Student: How does a small protein hold a long helical surface where greasy patches alternate with charged and polar side chains? The target is the flagellar protein FlgN from Geobacteraceae: METKLLEETLVQQLQLFEELHALLEQETDELARMNLDAMEDVNRQKKDLAERVEAHNGSLRRMIAMIASEQGLASGVTLGSIAAAMGHKGDLVRLRHKLTVAAQRVQDTAAVNSTISERFARTASMTLGHLSRQINRSSVYGASGGYQQRSSVAVMINREA

The starting binder is an 88-residue miniprotein: MDSFALRFLSYLAEIVLKYIDAYDPPDDDDGDPDDERRAFEAFEEEFEKFISKFREQSEDDYFIPKLVKRLLFDDDDDDDLLDDFSDA

Here is the predicted structure of the unmutated complex.
Amino acid sequence: METKLLEETLVQQLQLFEELHALLEQETDELARMNLDAMEDVNRQKKDLAERVEAHNGSLRRMIAMIASEQGLASGVTLGSIAAAMGHKGDLVRLRHKLTVAAQRVQDTAAVNSTISERFARTASMTLGHLSRQINRSSVYGASGGYQQRSSVAVMINREA
Amino acid sequence: MDSFALRFLSYLAEIVLKYIDAYDPPDDDDGDPDDERRAFEAFEEEFEKFISKFREQSEDDYFIPKLVKRLLFDDDDDDDLLDDFSDA
């Protein structure tokens, strides 16, 4: 009975990690399509899901602490120690492994998306900086007089590729 | 160069060309300098918002791996399997 409740709680944590990974994969697809509205929607969902994951982890930690106390174990024991005290019963080993794999998938996909988004921000920032300098040099705004050709601005942006 | 970079640069070029088309005064210099300045400043402001969205997304994705890893592994015990074999 104690093993069953812990296993159900671990399955719920696994489902949350799988949902988070699915959102991150959706983010990768929207980055490829440049769908800004969908990316904002994914970002909101990611934040909400991350909060749910954190809250559920608190519940899981409390359950582990309760089981450790009932088994006469020291405070701060790991899930592996709980599994050993319960005789490696049921699906605990399998679920711990699945959680590790799911967490790794979340980590890997999030890192890829973070790198892509940072690269986009840097490229866009550099492009704006180049445009600002070219427009100021051409003095569309000033007394020094002179205009930069529209085609030269477009060529500069293409060269940033 | 991966396909993300190429698609993004094509998208940026399209945005900048749209600005150029929307801000093209007659060749004979009849354009109002104040209108041109306002148009560029509006474009610059909108482009900065665009940049900020990607920075925010990058920062959110940067911290998700740390959150998930921390939730799986309690403090110092998640790095040492010897606690499982040391009669805990």

Tutor: It has to cover the grease without leaving polar groups buried and unpartnered. All structures and binding outcomes here are computed, not measured. Each step edits the binder and is compared with the best design so far.

Student: Take F43→Y. The phenylalanine only grazes the target's L128 and L131. Would the binder be expected to hold on more firmly?

Tutor: No, less firmly. Y43 cannot be placed with confidence, so the contacts offer no explanation. F43 stays.

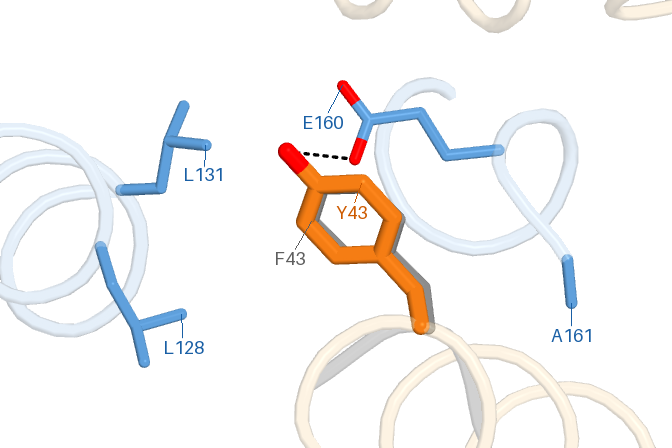
F43→Y near the target's L128 and L131, with the old side chain gray, the new one orange and target residues blue. In every panel, a dashed line is a polar contact in that particular model; the description keeps to bonds found in a majority of the models.

Student: D61 forms a salt bridge with the target's K46 and touches S114, though the like-charged E27 is close. Is D61→E predicted to bind better?

Tutor: No, worse. E61 finds no lasting partner and the binder shifts. The shorter acid probably suits the distance to that lysine, and we keep it.

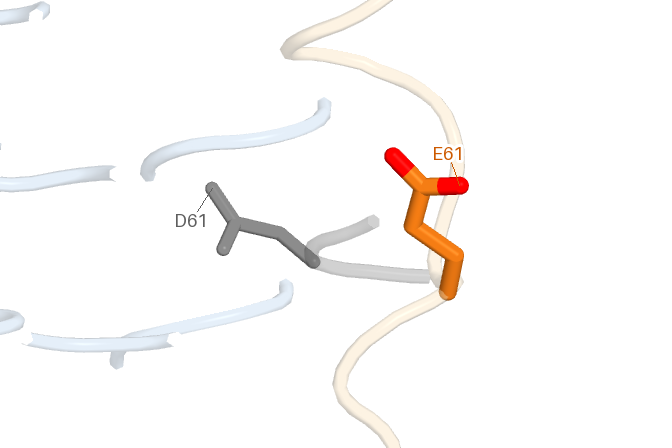
D61→E, with the old binder laid onto the new pose and no target residue close enough to draw.

Student: Judge F4→Y, D60→S and L71→F together. F4 lies against the target's T28, L31, A32, I116 and F120; D60 brushes K47, and L71 brushes Q13, N57 and R61. Does predicted binding drop?

Tutor: No, it holds steady. Y4 loses the target's T28 and L31, S60 hydrogen-bonds to K46, and F71 reaches Q13, F17, L60 and L99. Gains and losses may cancel in the shifted pose. None is kept.

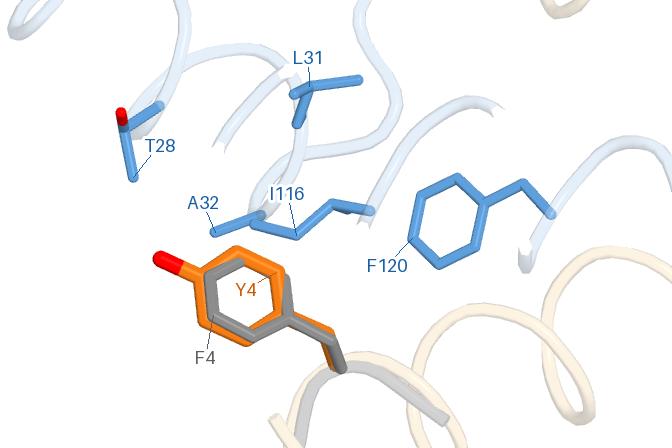
F4→Y beside the target's T28, L31, A32, I116 and F120.

Student: F40 rests on the target's S132 and I135. Does F40→Y make a weaker or stronger partner?

Tutor: Neither, by prediction. Y40 still meets I135 and hydrogen-bonds to S132, perhaps only repaying the cost of taking its hydroxyl out of water. We leave it aside.

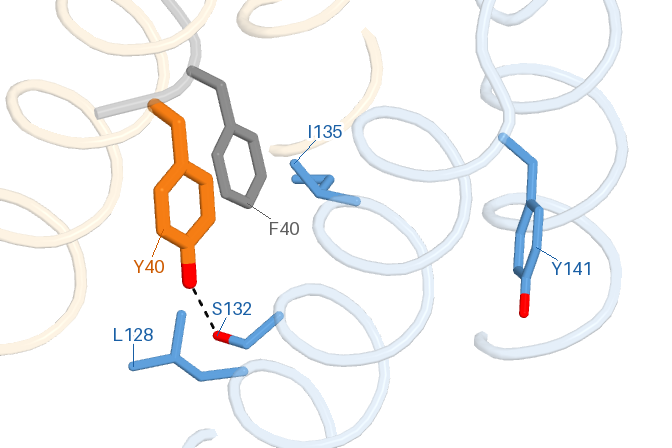
F40→Y with the target's L128, S132, I135 and Y141.

Student: E36 hardly reaches the target's Y141. What is the expected outcome of E36→Y?

Tutor: Probably improved binding. Y36 settles against Y141, and a ring plausibly offers that aromatic neighbor a better surface than a carboxylate does. This becomes the best design so far.

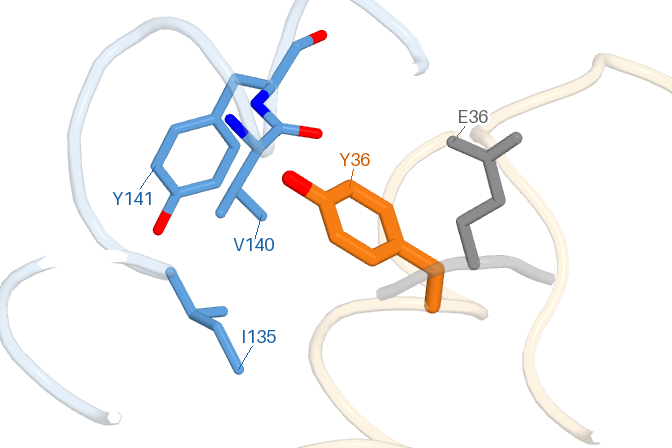
E36→Y near the target's I135, V140 and Y141.

Student: Q57 hydrogen-bonds to the target's E27, N43 and S117. S58 bonds to S114 through both side chain and backbone, and A88 has no regular partner. How is modelled binding affected by Q57→H, S58→Y and A88→S?

Tutor: Negatively, by a lot, so all are dropped. H57 loses the bond to the target's S117, Y58 keeps only its backbone bond to S114, and S88 stays free. The pose moves. A disrupted polar network is a likely cause, though no edit is isolated.

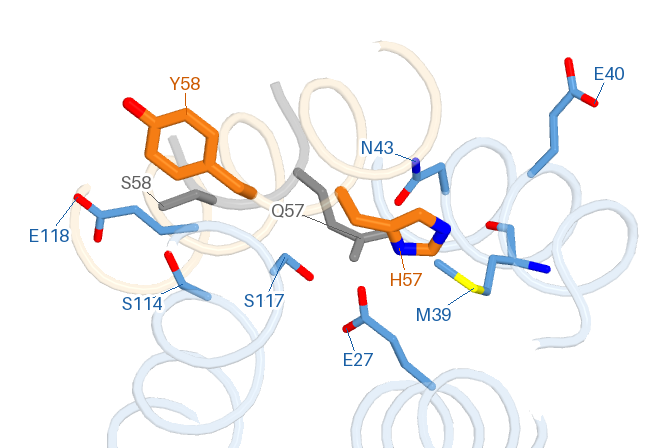
Q57→H and S58→Y among the target's E27, N43, S114, S117 and E118.

Student: L17 leans on the target's R150. Would L17→M give a firmer predicted hold?

Tutor: No, about as firm as before. Methionine meets the same arginine, apparently an equivalent greasy contact. L17 remains.

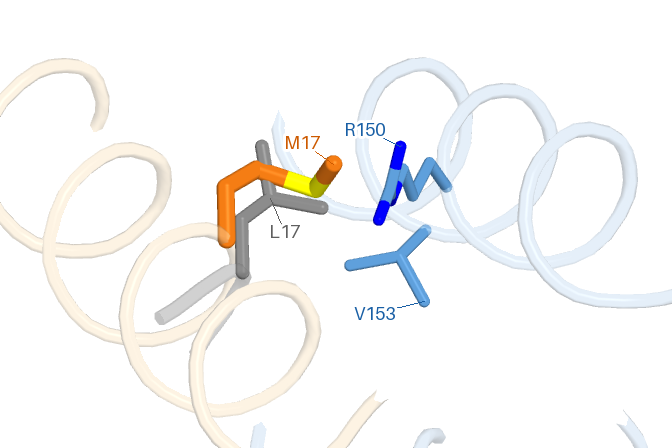
L17→M beside the target's R150 and V153.

Student: Y23 has no steady contact, R55 skims the target's A121, and S58 has its bonds to S114. Is the variant with Y23→F, R55→Q and S58→G predicted to be better?

Tutor: No, far worse, and it is discarded. F23 reaches the target's I135 and Q55 still skims A121, but G58 retains only the backbone bond, and the binder shifts. I suspect the missing serine hydroxyl, though the other edits could contribute.

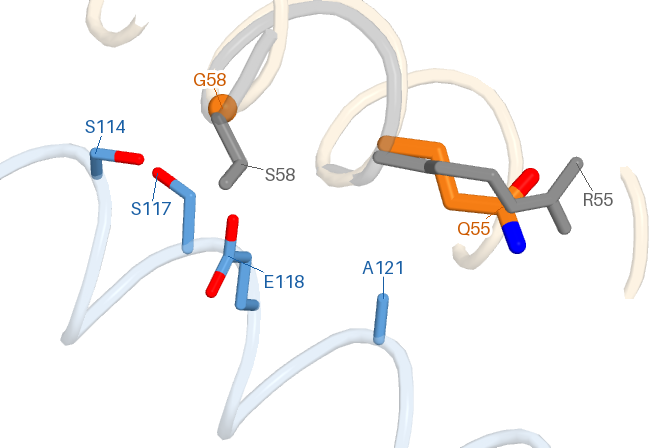
S58→G and R55→Q with the target's S114, S117, E118 and A121.

Student: R7 hydrogen-bonds to the backbone of the target's A32. Judge R7→A: does computed binding drop?

Tutor: No, it climbs, and A7 joins the best design so far. Alanine only brushes the target's A32 and M34, while the binder's F4 gains contact with T28 and its F54 with M34. Removing the long, charged chain may let those rings seat better.

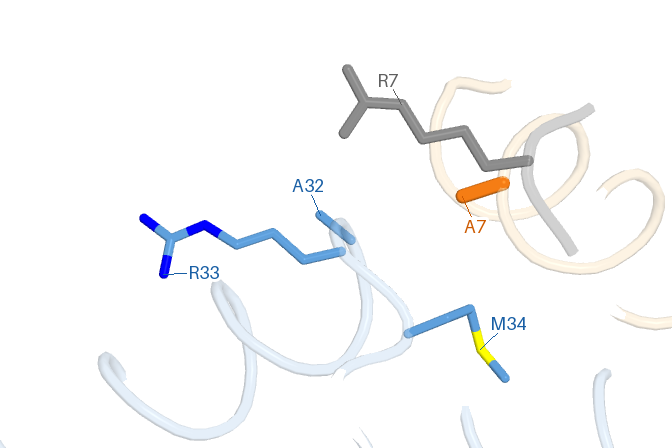
R7→A next to the target's A32, R33 and M34.

Student: L67 covers the target's A50, V53 and E54, with a backbone bond to N57. Is L67→A a weaker or stronger partner?

Tutor: Weaker, the prediction suggests. A7's neighbors made up for its small size, but A67 scarcely reaches the target's E54 and N57, and the binder's I64 loses L24 and A110. Leucine's bulk seems to support this stretch, so it stays.

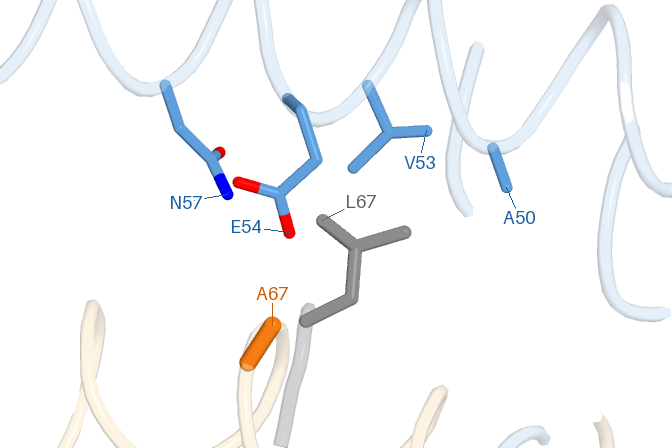
L67→A facing the target's A50, V53, E54 and N57.

Student: What should we expect from L17→D, I20→F and S58→R? L17 now has no steady partner, I20 touches the target's V153, and S58 bonds to S114.

Tutor: Probably much diminished binding, so none carries forward. D17 and F20 make no stable contact. R58 gains a salt bridge to the target's E118 but loses the hydrogen bonds to S114, and the pose changes. That trade may be poor, although the blame cannot be divided.

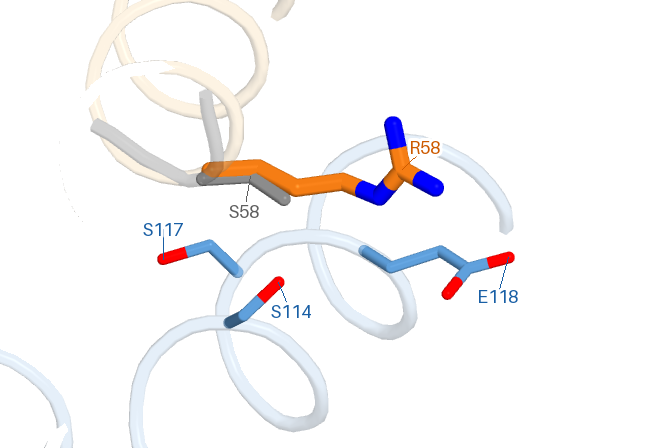
S58→R near the target's S114, S117 and E118.

Student: F40 now contacts the target's L131, S132 and I135; L71 meets N57, L60 and R61; L72 meets L99. How do F40→W, L71→A and L72→Q affect predicted binding?

Tutor: Positively, and all enter the best design so far. W40 extends to the target's L128. A71 touches F17 and makes a backbone bond to Q13, while Q72 rests on A103. The binder's F73 takes over the target's N57 and L60. Broader ring coverage and room for F73 could both help, but neither is tested alone.

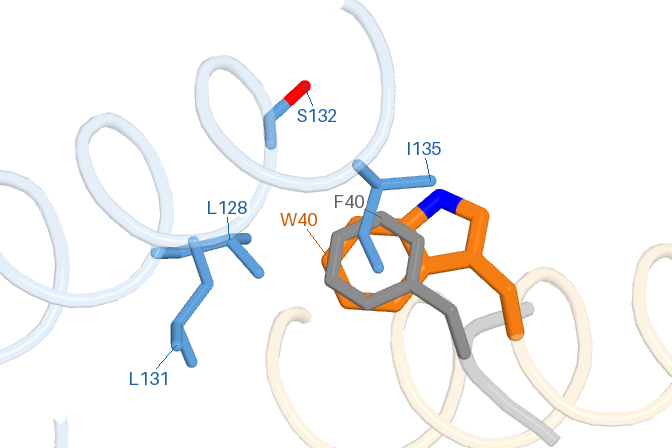
F40→W against the target's L128, L131, S132 and I135.

Student: In this design L67 still covers the target's A50, V53 and E54. Would L67→A be expected to hold more firmly here?

Tutor: No, far less firmly. A67 touches the target's N57 and bonds through its backbone to E54, but the binder shifts, and its E56 loses K47 while its Q57 loses the bond to S117. Leucine, which we retain, may brace the helix for those polar contacts.

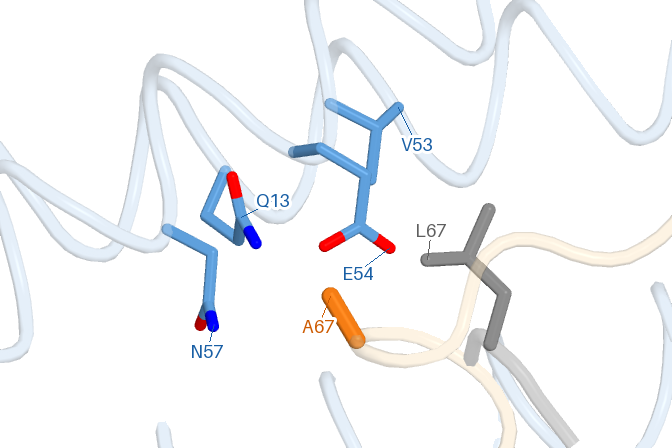
L67→A with the target's Q13, V53, E54 and N57, the old binder laid onto the new pose.

Student: And L67→P, replacing the same leucine on that patch: is it predicted to bind better?

Tutor: No, far worse. P67 makes no lasting contact, and the salt bridge to the target's K47 goes as the pose moves. Like alanine, proline lacks leucine's reach, and it may also distort the helix. L67 stays.

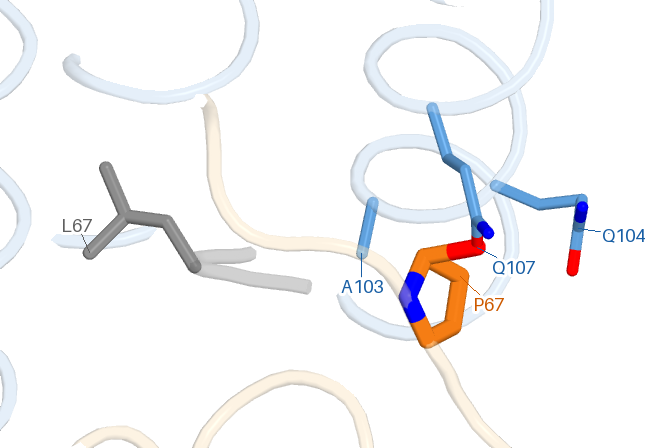
L67→P with the target's A103, Q104 and Q107, the old binder laid onto the new pose.

Student: Judge F4→A, I20→F and A88→Q. F4 fills its site around the target's L31, I116 and F120, I20 touches R150 and V153, and A88 is free. Does modelled binding drop?

Tutor: Yes, it drops, and the set is rejected. A4 keeps only the target's A32, F20 adds Q149, and Q88 stays free. Emptying the greasy site is a plausible cause, though not an isolated one.

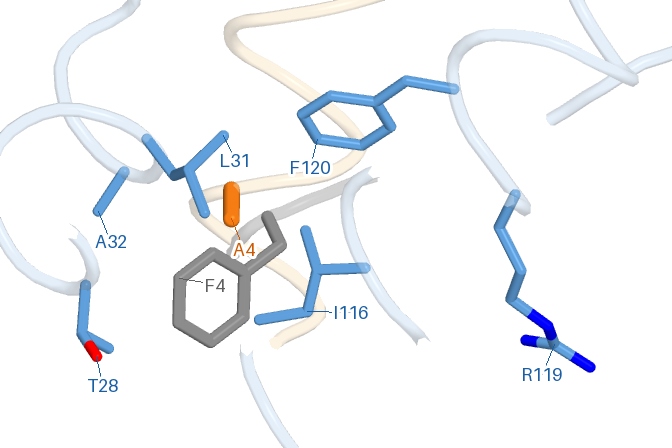
F4→A amid the target's T28, L31, A32, I116 and F120.

Student: E56 and D60 both form salt bridges with the target's K47, and I20 sits on R150 and V153. Do I20→F, E56→S and D60→G make a weaker or stronger partner?

Tutor: Much weaker, by prediction. F20 and S56 have no steady contacts, and G60 merely brushes the target's K46. Leaving K47 without its acids probably hurts, and so may the loss at position 20. These are dropped too.

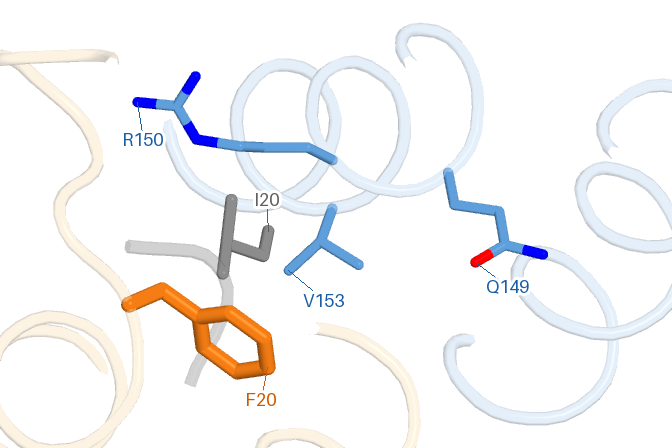
I20→F near the target's Q149, R150 and V153.

Student: Which design comes out best overall?

Tutor: The one carrying R7→A, E36→Y, F40→W, L71→A and L72→Q. It is predicted to bind far better than the start, with a confidently modelled interface, although Y36's contact with the target's Y141 is no longer evident. Its sequence is: MDSFALAFLSYLAEIVLKYIDAYDPPDDDDGDPDDYRRAWEAFEEEFEKFISKFREQSEDDYFIPKLVKRAQFDDDDDDDLLDDFSDA

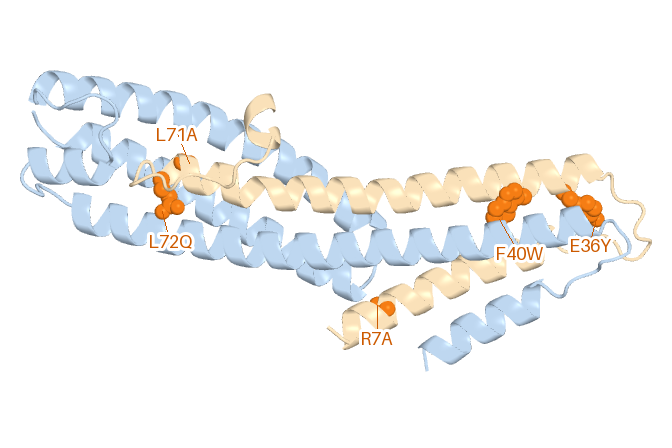
The whole final complex, with the target pale blue, the binder pale orange and side chains that differ from the start as orange spheres.

Student: So what does this target want from a binder?

Tutor: The predictions favor aromatic rings over its greasy patches: the binder's F4, F8 and F54 around the target's F120, and W40 and F47 along the helix bearing L128. They favor leucine at binder position 67, against the target's A50 and V53, a small residue at 7 and a ring at 36.

Between the patches they favor well-fitted polar groups: the binder's Q57 bonding to E27, N43 and S117, its S58 to S114, its D61 pairing with K46, and its E56 and D60 with K47.

They argue against alanine or proline at 67, glutamate at 61 and tyrosine at 43. Replacing S58, shrinking F4, enlarging I20 and removing the acids facing K47 also look unfavorable, though that evidence comes only from combined edits.